Mutational analysis of a minibinder against a nuclear transport factor 2 family protein

The target is a nuclear transport factor 2 family protein from Hanstruepera, or possibly one domain of it.

Target sequence: MTRILLLVAIIISSTAIGQTDETKNVQAAIDTFFEGFHKGDTVLMKTVMMGKFPTQSTYRNKEGKDIIQTGDSNDLLQAIAKRTADQKWDERLLDYVIKVDGNMASAWTPYEFWFNGNFSHCGVNSFQLFHDNGQWKIVYLIDSRRRSDCEANKG

Starting sequence of the 82-residue binder: GDEEEEAEELYRAALDILDTYPGSFPFPAEIGILTVADRLAKNGGNVSLEDVKELLKEYANLDEEEAEKVAKALMKAREELQ

Here is the predicted structure of the unmutated complex.
């Protein structure tokens, strides 16, 4: 009796540990996406992408107008496929805030983008993901971009 | 030196073009434009407007009209630094 109850408690504890693994699995999908981005490896990137999906970027221009740009993931993949060895793309993720609800997740990743050692911009990536047969895949990406009020250039 | 300062200023000019262009550039095109600016800054020789346009079409997937506008802005910025 007592030994059987201990085994049941251990099983319950094992199921609780499983819930935190999906947050780590979503983070791993984002890390795989940026590994491919940094290396120019579009095959690797596609392993965590749900086909072609919309991409958007927002910023405020010099005239103070709020701008939204819309493209798709194929445009990004084509640019990355053209990357040469002398182009060092360095997206630095400063944090991850990840929410998981069943087969859907969102990830909020503050970032800095550096190109060949020069600061370009900062902002936040907002990823939406779907759990496709055991694999988290990106289905939407929107980011914000700014060149001021960034950690890299606060003075 | 002066060459490093010129490269940094041309990079900033490329950022300014991206911020003030009346259309919009998706992120892949932005990266392509920065790539061309970096190569233009590192190339101390004579580079024609047509050479810069062709690089912009290749690296940023710009069409002819977009490539010409951006190329003219980059070449103007480089000339003003000299």
């Amino acid at each position: 009796m007592t030994r059987i109850l201990l085994l049941v408690a251990i099983i319950i504890s094992s199921t609780a540990i499983g819930q935190t693994d999906e947050t780590k699995n979503v983070q791993a999908a984002i890390d795989t996406f940026f590994e491919g981005f940094h290396k120019g490896d579009t095959v690797l990137m596609k392993t965590v992408m749900m086909g072609k999906f919309p991409t958007q970027s927002t910023y405020r221009n010099k005239e103070g107008k709020d701008i939204i740009q819309t493209g798709d993931s194929n445009d990004l993949l084509q640019a990355i496929a053209k990357r040469t060895a002398d182009q060092k793309w360095d997206e630095r993720l400063l944090d991850y805030v990840i929410k998981v609800d069943g087969n859907m997740a969102s990830a909020w990743t503050p970032y800095e983008f550096w190109f060949n050692g020069n600061f370009s911009h900062c902002g936040v990536n907002s990823f939406q993901l779907f759990h496709d047969n055991g694999q988290w895949k990106i289905v939407y990406l929107i980011d914000s971009r700014r060149r001021s009020d960034c950690e890299a250039n606060k003075g | 030196g002066d060459e490093e300062e010129e490269a940094e200023e041309l990079y900033r000019a490329a950022l300014d073009i991206l911020d003030t262009y009346p259309g919009s550039f998706p992120f892949p095109a932005e990266i392509g434009i920065l790539t061309v600016a970096d190569r233009l800054a590192k190339n101390g020789g004579n580079v024609s407007l047509e050479d810069v346009k062709e690089l912009l079409k290749e690296y940023a997937n710009l069409d002819e009209e977009e490539a010409e506008k951006v190329a003219k802005a980059l070449m103007k910025a480089r000339e003003e630094l000299q």

All structures and outcomes here are computed, and none has been tested in the laboratory.

The first step introduces p.Phe25His + p.Ile31Trp + p.Glu58Gln + p.Tyr59Ser into the starting binder, the initial template, and predicted binding is about the same. Binder Trp31, in helix 2, gives up target Trp89 but reaches Phe37, Leu76, Ala79 and Ile80, while binder His25 hydrogen-bonds to target Asp75. Binder positions 58 and 59 lose contact, so gains and losses may cancel. The template is unchanged.

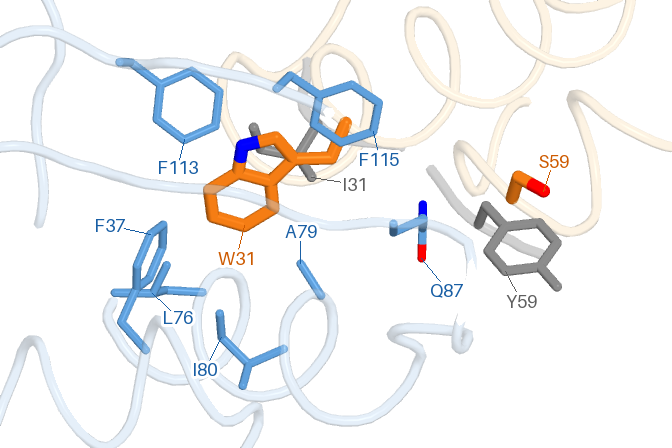
Mutations p.Ile31Trp + p.Tyr59Ser near target Phe37, Leu76, Gln87 and Phe113, with old side chains gray, new ones orange and target residues blue. The close-ups each come from a single predicted structure, whose polar contacts are dashed; the discussion ignores those that don't recur across predictions.

With p.Leu15Phe + p.Pro26Ala, the design ranks level with the template and is not adopted. In helix 1, binder Phe15 keeps the leucine's contact with target Arg147 and adds Phe119 and Ser120, without evident benefit. Binder Ala26, like the proline, only grazes the target.

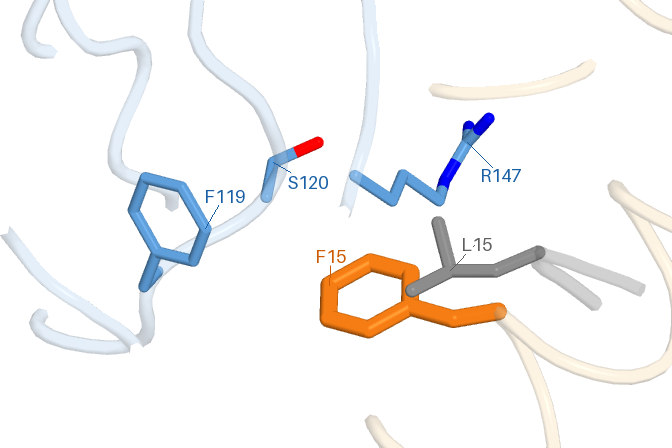
Mutation p.Leu15Phe beside target Phe119, Ser120 and Arg147.

The combination p.Glu30Asp + p.Leu34Phe + p.Arg39Gly + p.Tyr59Leu leaves predicted binding essentially unchanged, and the template stands. The binder shifts position. Its shorter Asp30 keeps the salt bridge to target Arg147 but trades the one to Arg145 for a hydrogen bond to Ser120. Binder Phe34 still lies against target Phe115, while Gly39 forfeits the salt bridge to target Asp86.

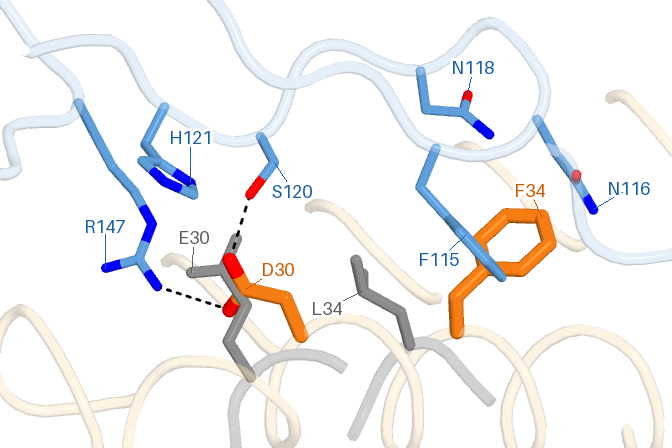
Mutations p.Glu30Asp + p.Leu34Phe near target Phe115, Ser120 and Arg147, with the old binder overlaid on the new pose.

Next, p.Ser24Val + p.Leu34Lys is predicted to weaken binding and is discarded. No reliable binding arrangement emerges. In the template, binder Leu34 rests on target Phe115, and a charged lysine may suit that nonpolar contact poorly.

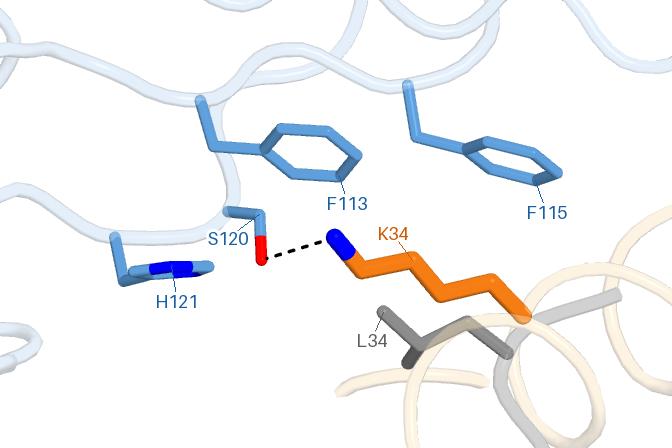
Mutation p.Leu34Lys with target Phe113, Phe115, Ser120 and His121.

The pair p.Phe27Lys + p.Leu34Lys also ranks lower, again without a dependable pose. Binder Phe27 had nestled against target Phe37, Leu76 and Phe113, so both mutations put charge at hydrophobic contacts. The recurrence of Lys34 casts suspicion on it, although it is never tested alone.

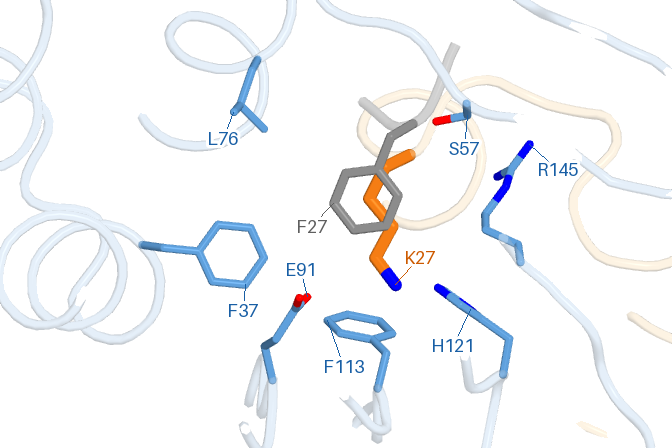
Mutation p.Phe27Lys near target Phe37, Leu76 and Phe113, with the variant overlaid on the earlier design's pose.

For p.Asp19Asn + p.Glu58Tyr, no real change in binding is predicted, and neither mutation is kept. Binder Asn19 reduces a salt bridge with target Arg147 to a hydrogen bond. In helix 3, binder Tyr58 preserves the backbone hydrogen bond to target Lys82 and adds packing against it, which may compensate.

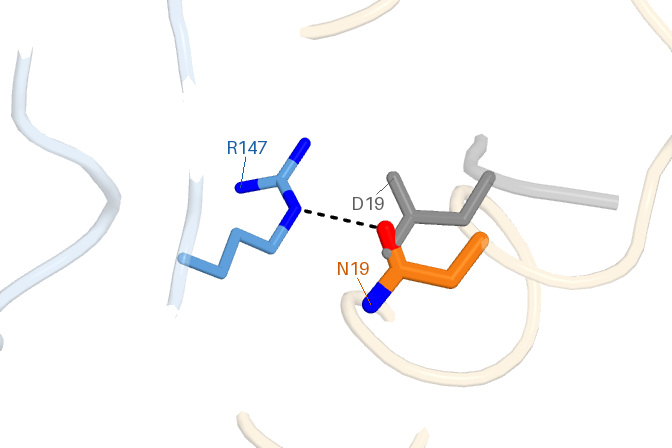
Mutation p.Asp19Asn next to target Arg147.

The set p.Tyr11His + p.Pro26Ser + p.Ile31Glu + p.Leu34Ala is expected to hurt and is dropped. The binder cannot be placed with confidence. Its Ile31 and Leu34 had covered target Trp89, Phe113 and Phe115, and an acid and a small alanine are plausibly poor partners for these rings.

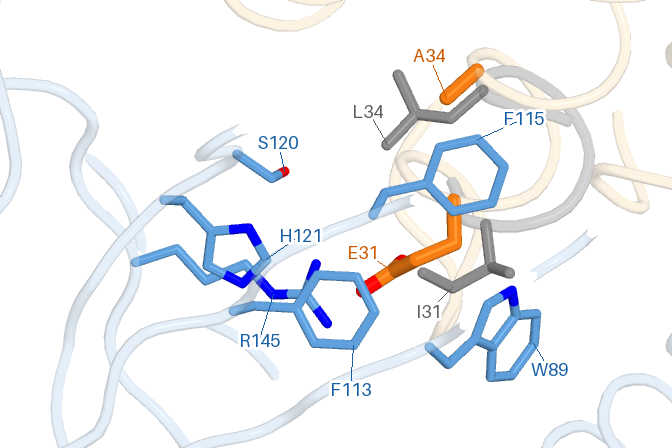
Mutations p.Ile31Glu + p.Leu34Ala with target Trp89, Phe113 and Phe115.

With p.Phe25Leu + p.Pro26Ser, predicted binding is stronger, and this design becomes the template. Both binder residues lie in the loop before helix 2 and previously only brushed the target. Leu25 now makes backbone hydrogen bonds to target Tyr59 and Arg145, and Ser26 packs against target Gln69. Elsewhere, binder Tyr11, Leu18 and Phe27 gain contacts with target Phe119, Arg147 and His121, respectively. Removing the proline's constraint may let the loop settle, but the two mutations are not separated.

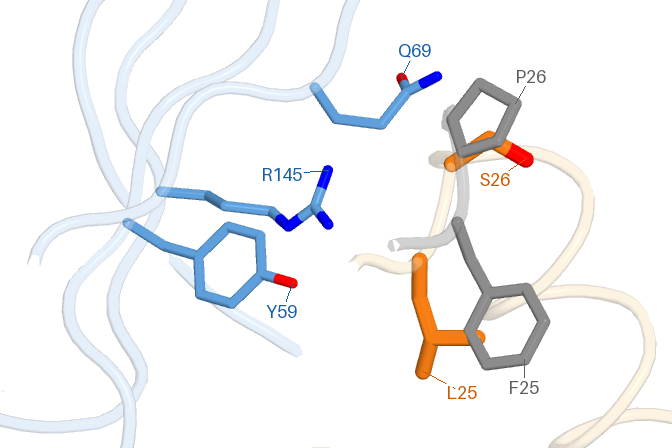
Mutations p.Phe25Leu + p.Pro26Ser beside target Tyr59, Gln69 and Arg145.

The step p.Phe27Leu + p.Glu30Asp ranks below the new template. Binder Leu27 retains only target Leu76, losing Phe37, Trp89, Phe113 and His121, and the loop lets go of target Tyr59 and Gln69. Binder Asp30 keeps its salt bridges to target Arg145 and Arg147, so an underfilled pocket at position 27 is the likelier cause.

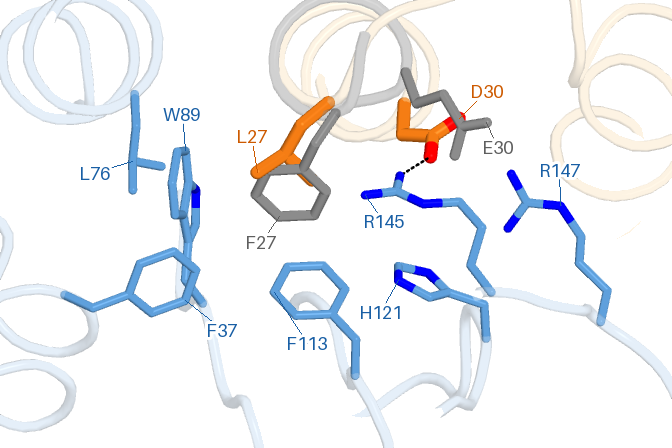
Mutations p.Phe27Leu + p.Glu30Asp among target Leu76, Trp89, Phe113, Arg145 and Arg147.

Predicted binding is much weaker with p.Ser24Arg + p.Glu30Asp + p.Thr35Phe + p.Tyr59His, which yields no trustworthy pose. Binder Thr35 had hydrogen-bonded to target Gln87, which a phenylalanine side chain cannot do, and binder Ser24 had lain against target Gln69. Crowding at either site is possible but unproven.

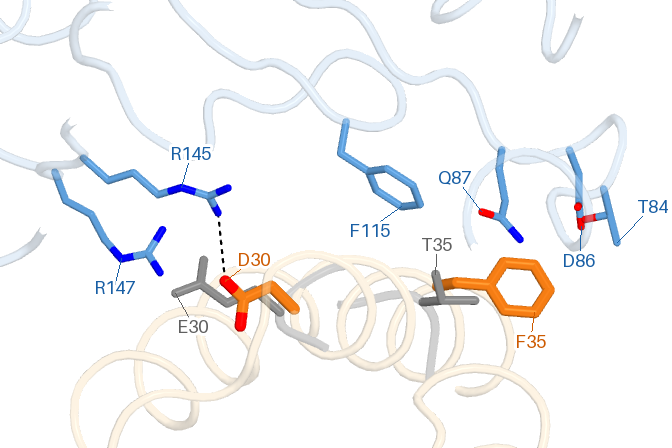
Mutations p.Thr35Phe + p.Glu30Asp near target Gln87, Arg145 and Arg147.

Introducing p.Glu58Tyr + p.Tyr59Trp is predicted to strengthen binding, and both mutations enter the template. Binder Tyr58 again adds packing against target Lys82. Binder Trp59 rests on target Lys82 and Gln87, where the tyrosine only skimmed Thr84 and Gln87. Broad rings probably suit the aliphatic stretches of these polar side chains. Binder Tyr11 also gains packing on target Phe119.

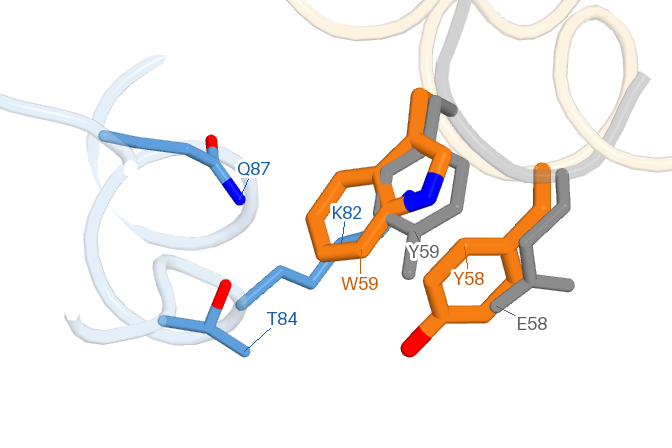
Mutations p.Glu58Tyr + p.Tyr59Trp beside target Lys82, Thr84 and Gln87.

The pair p.Leu34Phe + p.Thr35Arg ranks far lower, and the modelled placement is unreliable. Binder Phe34 was tolerated earlier, albeit in a shifted pose. Suspicion therefore leans toward Arg35, which may be too long for the threonine's place against target Gln87.

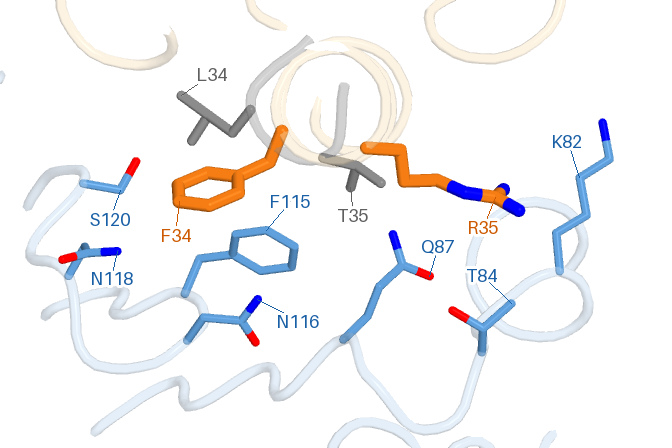
Mutations p.Leu34Phe + p.Thr35Arg near target Gln87, Phe115 and Asn116.

The combination p.Thr20Asn + p.Leu25Arg + p.Pro28Gly + p.Glu30Lys is expected to hurt considerably. Binder Lys30 hydrogen-bonds to target His121, but loses the salt bridges to Arg145 and Arg147 and brings positive charge near Arg145, a likely source of repulsion. Binder Arg25 loses the loop's backbone hydrogen bonds, and Gly28 hardly reaches target Ala79. Binder Asn20 still touches target Lys62.

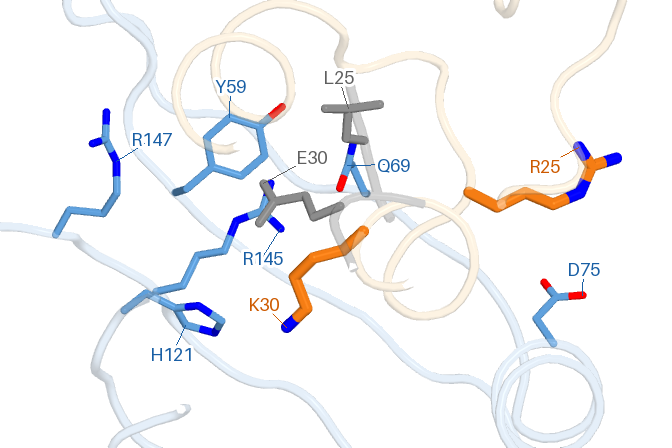
Mutations p.Glu30Lys + p.Leu25Arg with target Tyr59, His121, Arg145 and Arg147.

With p.Leu18Ile + p.Phe27Arg + p.Arg39Glu + p.Trp59Tyr, the ranking scarcely moves, so the template stays. Binder Arg27 exchanges hydrophobic contacts for salt bridges to target Glu91 and Asp143, a hydrogen bond to His121 and packing on Tyr111. The pocket evidently has a polar side that arginine can use. This may offset looser contacts at binder positions 18 and 59 and the placement of binder Glu39 near the like-charged target Asp86.

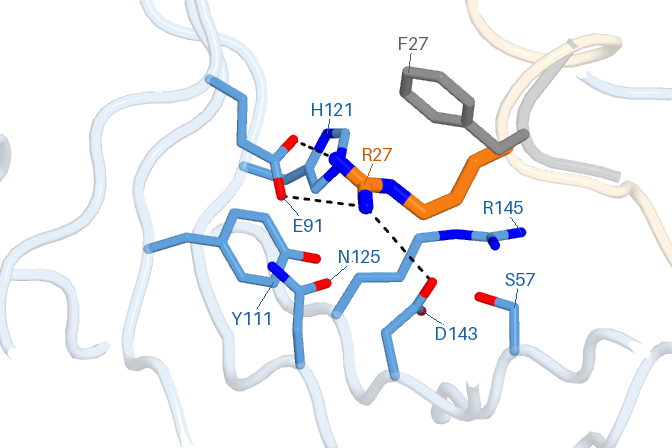
Mutation p.Phe27Arg among target Glu91, Tyr111, His121 and Asp143.

The set p.Asp19Glu + p.Leu25Phe + p.Ile31Thr + p.Tyr58His is predicted to weaken binding sharply. Binder Glu19 loses the salt bridge to target Arg147 and the backbone hydrogen bond to Lys62. Binder Phe25 adds packing but drops the hydrogen bond to target Tyr59. Binder Thr31 no longer reaches target Phe115, and His58 stops packing on target Lys82. These losses may add up.

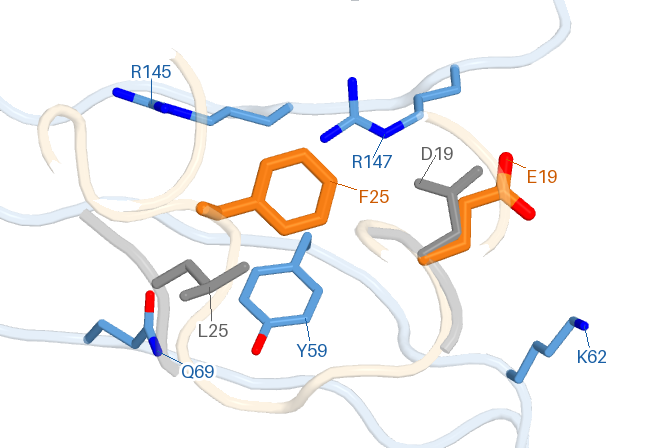
Mutations p.Leu25Phe + p.Asp19Glu near target Tyr59, Lys62, Arg145 and Arg147, with the old binder overlaid on the new pose.

For p.Leu25Ile + p.Phe27Ile + p.Tyr58Glu + p.Asn61Tyr, predicted binding is again much weaker. Binder Ile27 touches only target Ser57, offering neither the phenylalanine's packing nor the arginine's salt bridges, which probably matters most. Binder Glu58 also gives up packing on target Lys82. Binder Ile25 preserves the loop's hydrogen bonds, and Tyr61 makes only glancing contact.

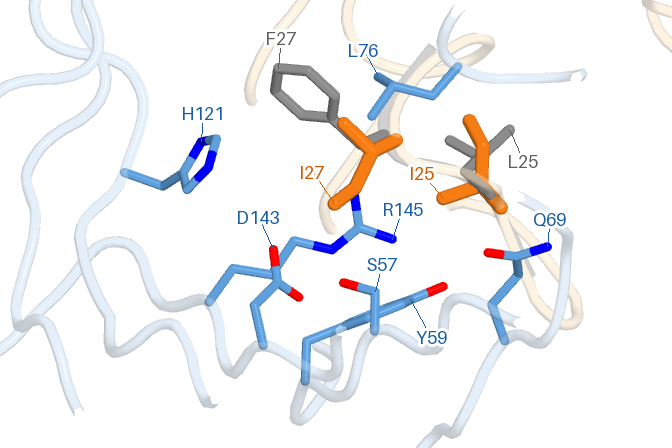
Mutations p.Phe27Ile + p.Leu25Ile near target Ser57, Tyr59, Leu76 and Arg145.

The design with p.Ile31Phe + p.Leu34Met ranks far below the template. Binder Phe31 gains target Phe37 but leaves Phe115, which binder Met34 barely reaches. Binder Phe27 loses target Trp89, and the loop loses target Tyr59 and Gln69. Since tryptophan was tolerated at binder position 31, bulk alone is an unlikely explanation, and poorer coverage of target Phe115 may contribute.

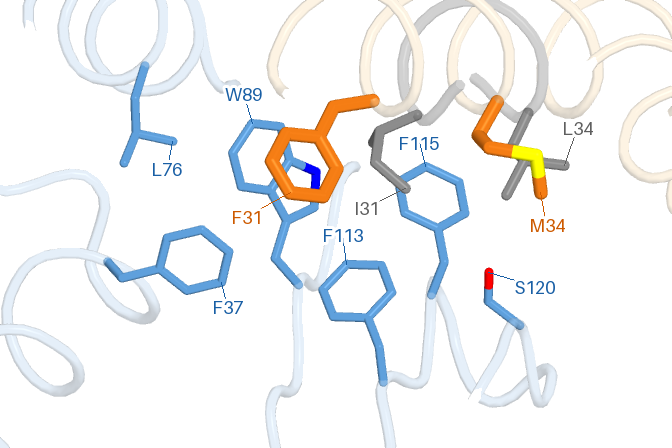
Mutations p.Ile31Phe + p.Leu34Met with target Phe37, Trp89, Phe113 and Phe115.

The step p.Glu8Lys + p.Leu18Ile + p.Ser24Asn + p.Pro28Leu ranks higher, and all four mutations are kept. Binder Leu28, early in helix 2, packs against target Asp75, Leu76, Ala79 and Trp89, where the proline met only Ala79. Binder residue 24 moves from target Gln69 to Ile67, while Lys8 and Ile18 touch the target only lightly. Binder Tyr11 gains target Phe115, and contacts with target Lys62 lapse. The added hydrophobic packing of Leu28 is a plausible cause, though it is not isolated.

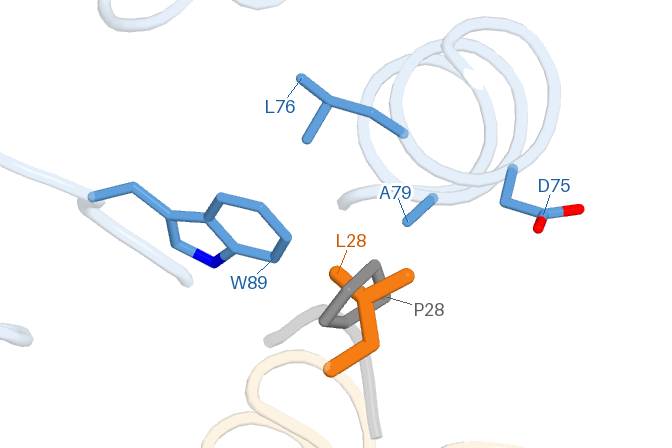
Mutation p.Pro28Leu against target Asp75, Leu76, Ala79 and Trp89.

This design is the best overall, ranking far above the start with a confidently predicted interface. It carries p.Glu8Lys + p.Leu18Ile + p.Ser24Asn + p.Phe25Leu + p.Pro26Ser + p.Pro28Leu + p.Glu58Tyr + p.Tyr59Trp.

Final binder sequence: GDEEEEAKELYRAALDIIDTYPGNLSFLAEIGILTVADRLAKNGGNVSLEDVKELLKYWANLDEEEAEKVAKALMKAREELQ

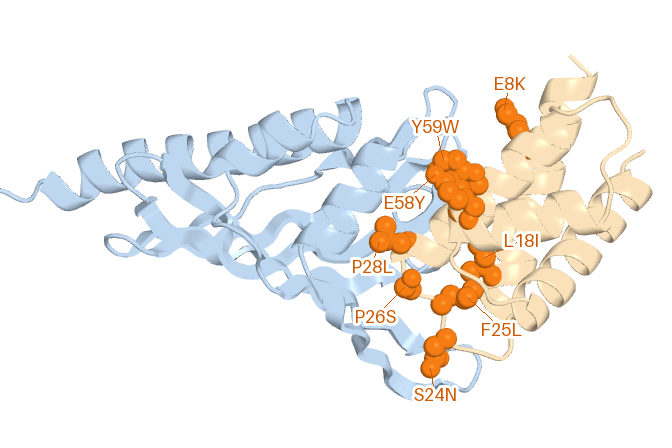
The final complex, with the target pale blue, the binder pale orange and side chains that differ from the start as orange spheres.

The predictions favor a binder whose helix 2 covers the target's Leu76, Trp89, Phe113 and Phe115 with hydrophobic side chains: Phe27, Leu28, Ile31 and Leu34. Arginine is a possible alternative at binder position 27, reaching target Glu91 and Asp143. Around this core, they favor acidic binder residues at 19 and 30, preferably aspartate and glutamate respectively, facing target Arg145 and Arg147, and a small polar Thr35 at target Gln87. Binder Leu25 and Ser26 accompany a loop whose backbone bonds to target Tyr59 and Arg145. Aromatic binder residues complete the interface, with Tyr11 on target Phe115, Asn118 and Phe119, Tyr58 on Lys82, and Trp59 on Lys82 and Gln87. Although inferred from combined mutations, the binder features to avoid are leucine or isoleucine at 27, positive charge at 30, polar residues at 31, lysine, alanine or methionine at 34, and bulk at 35.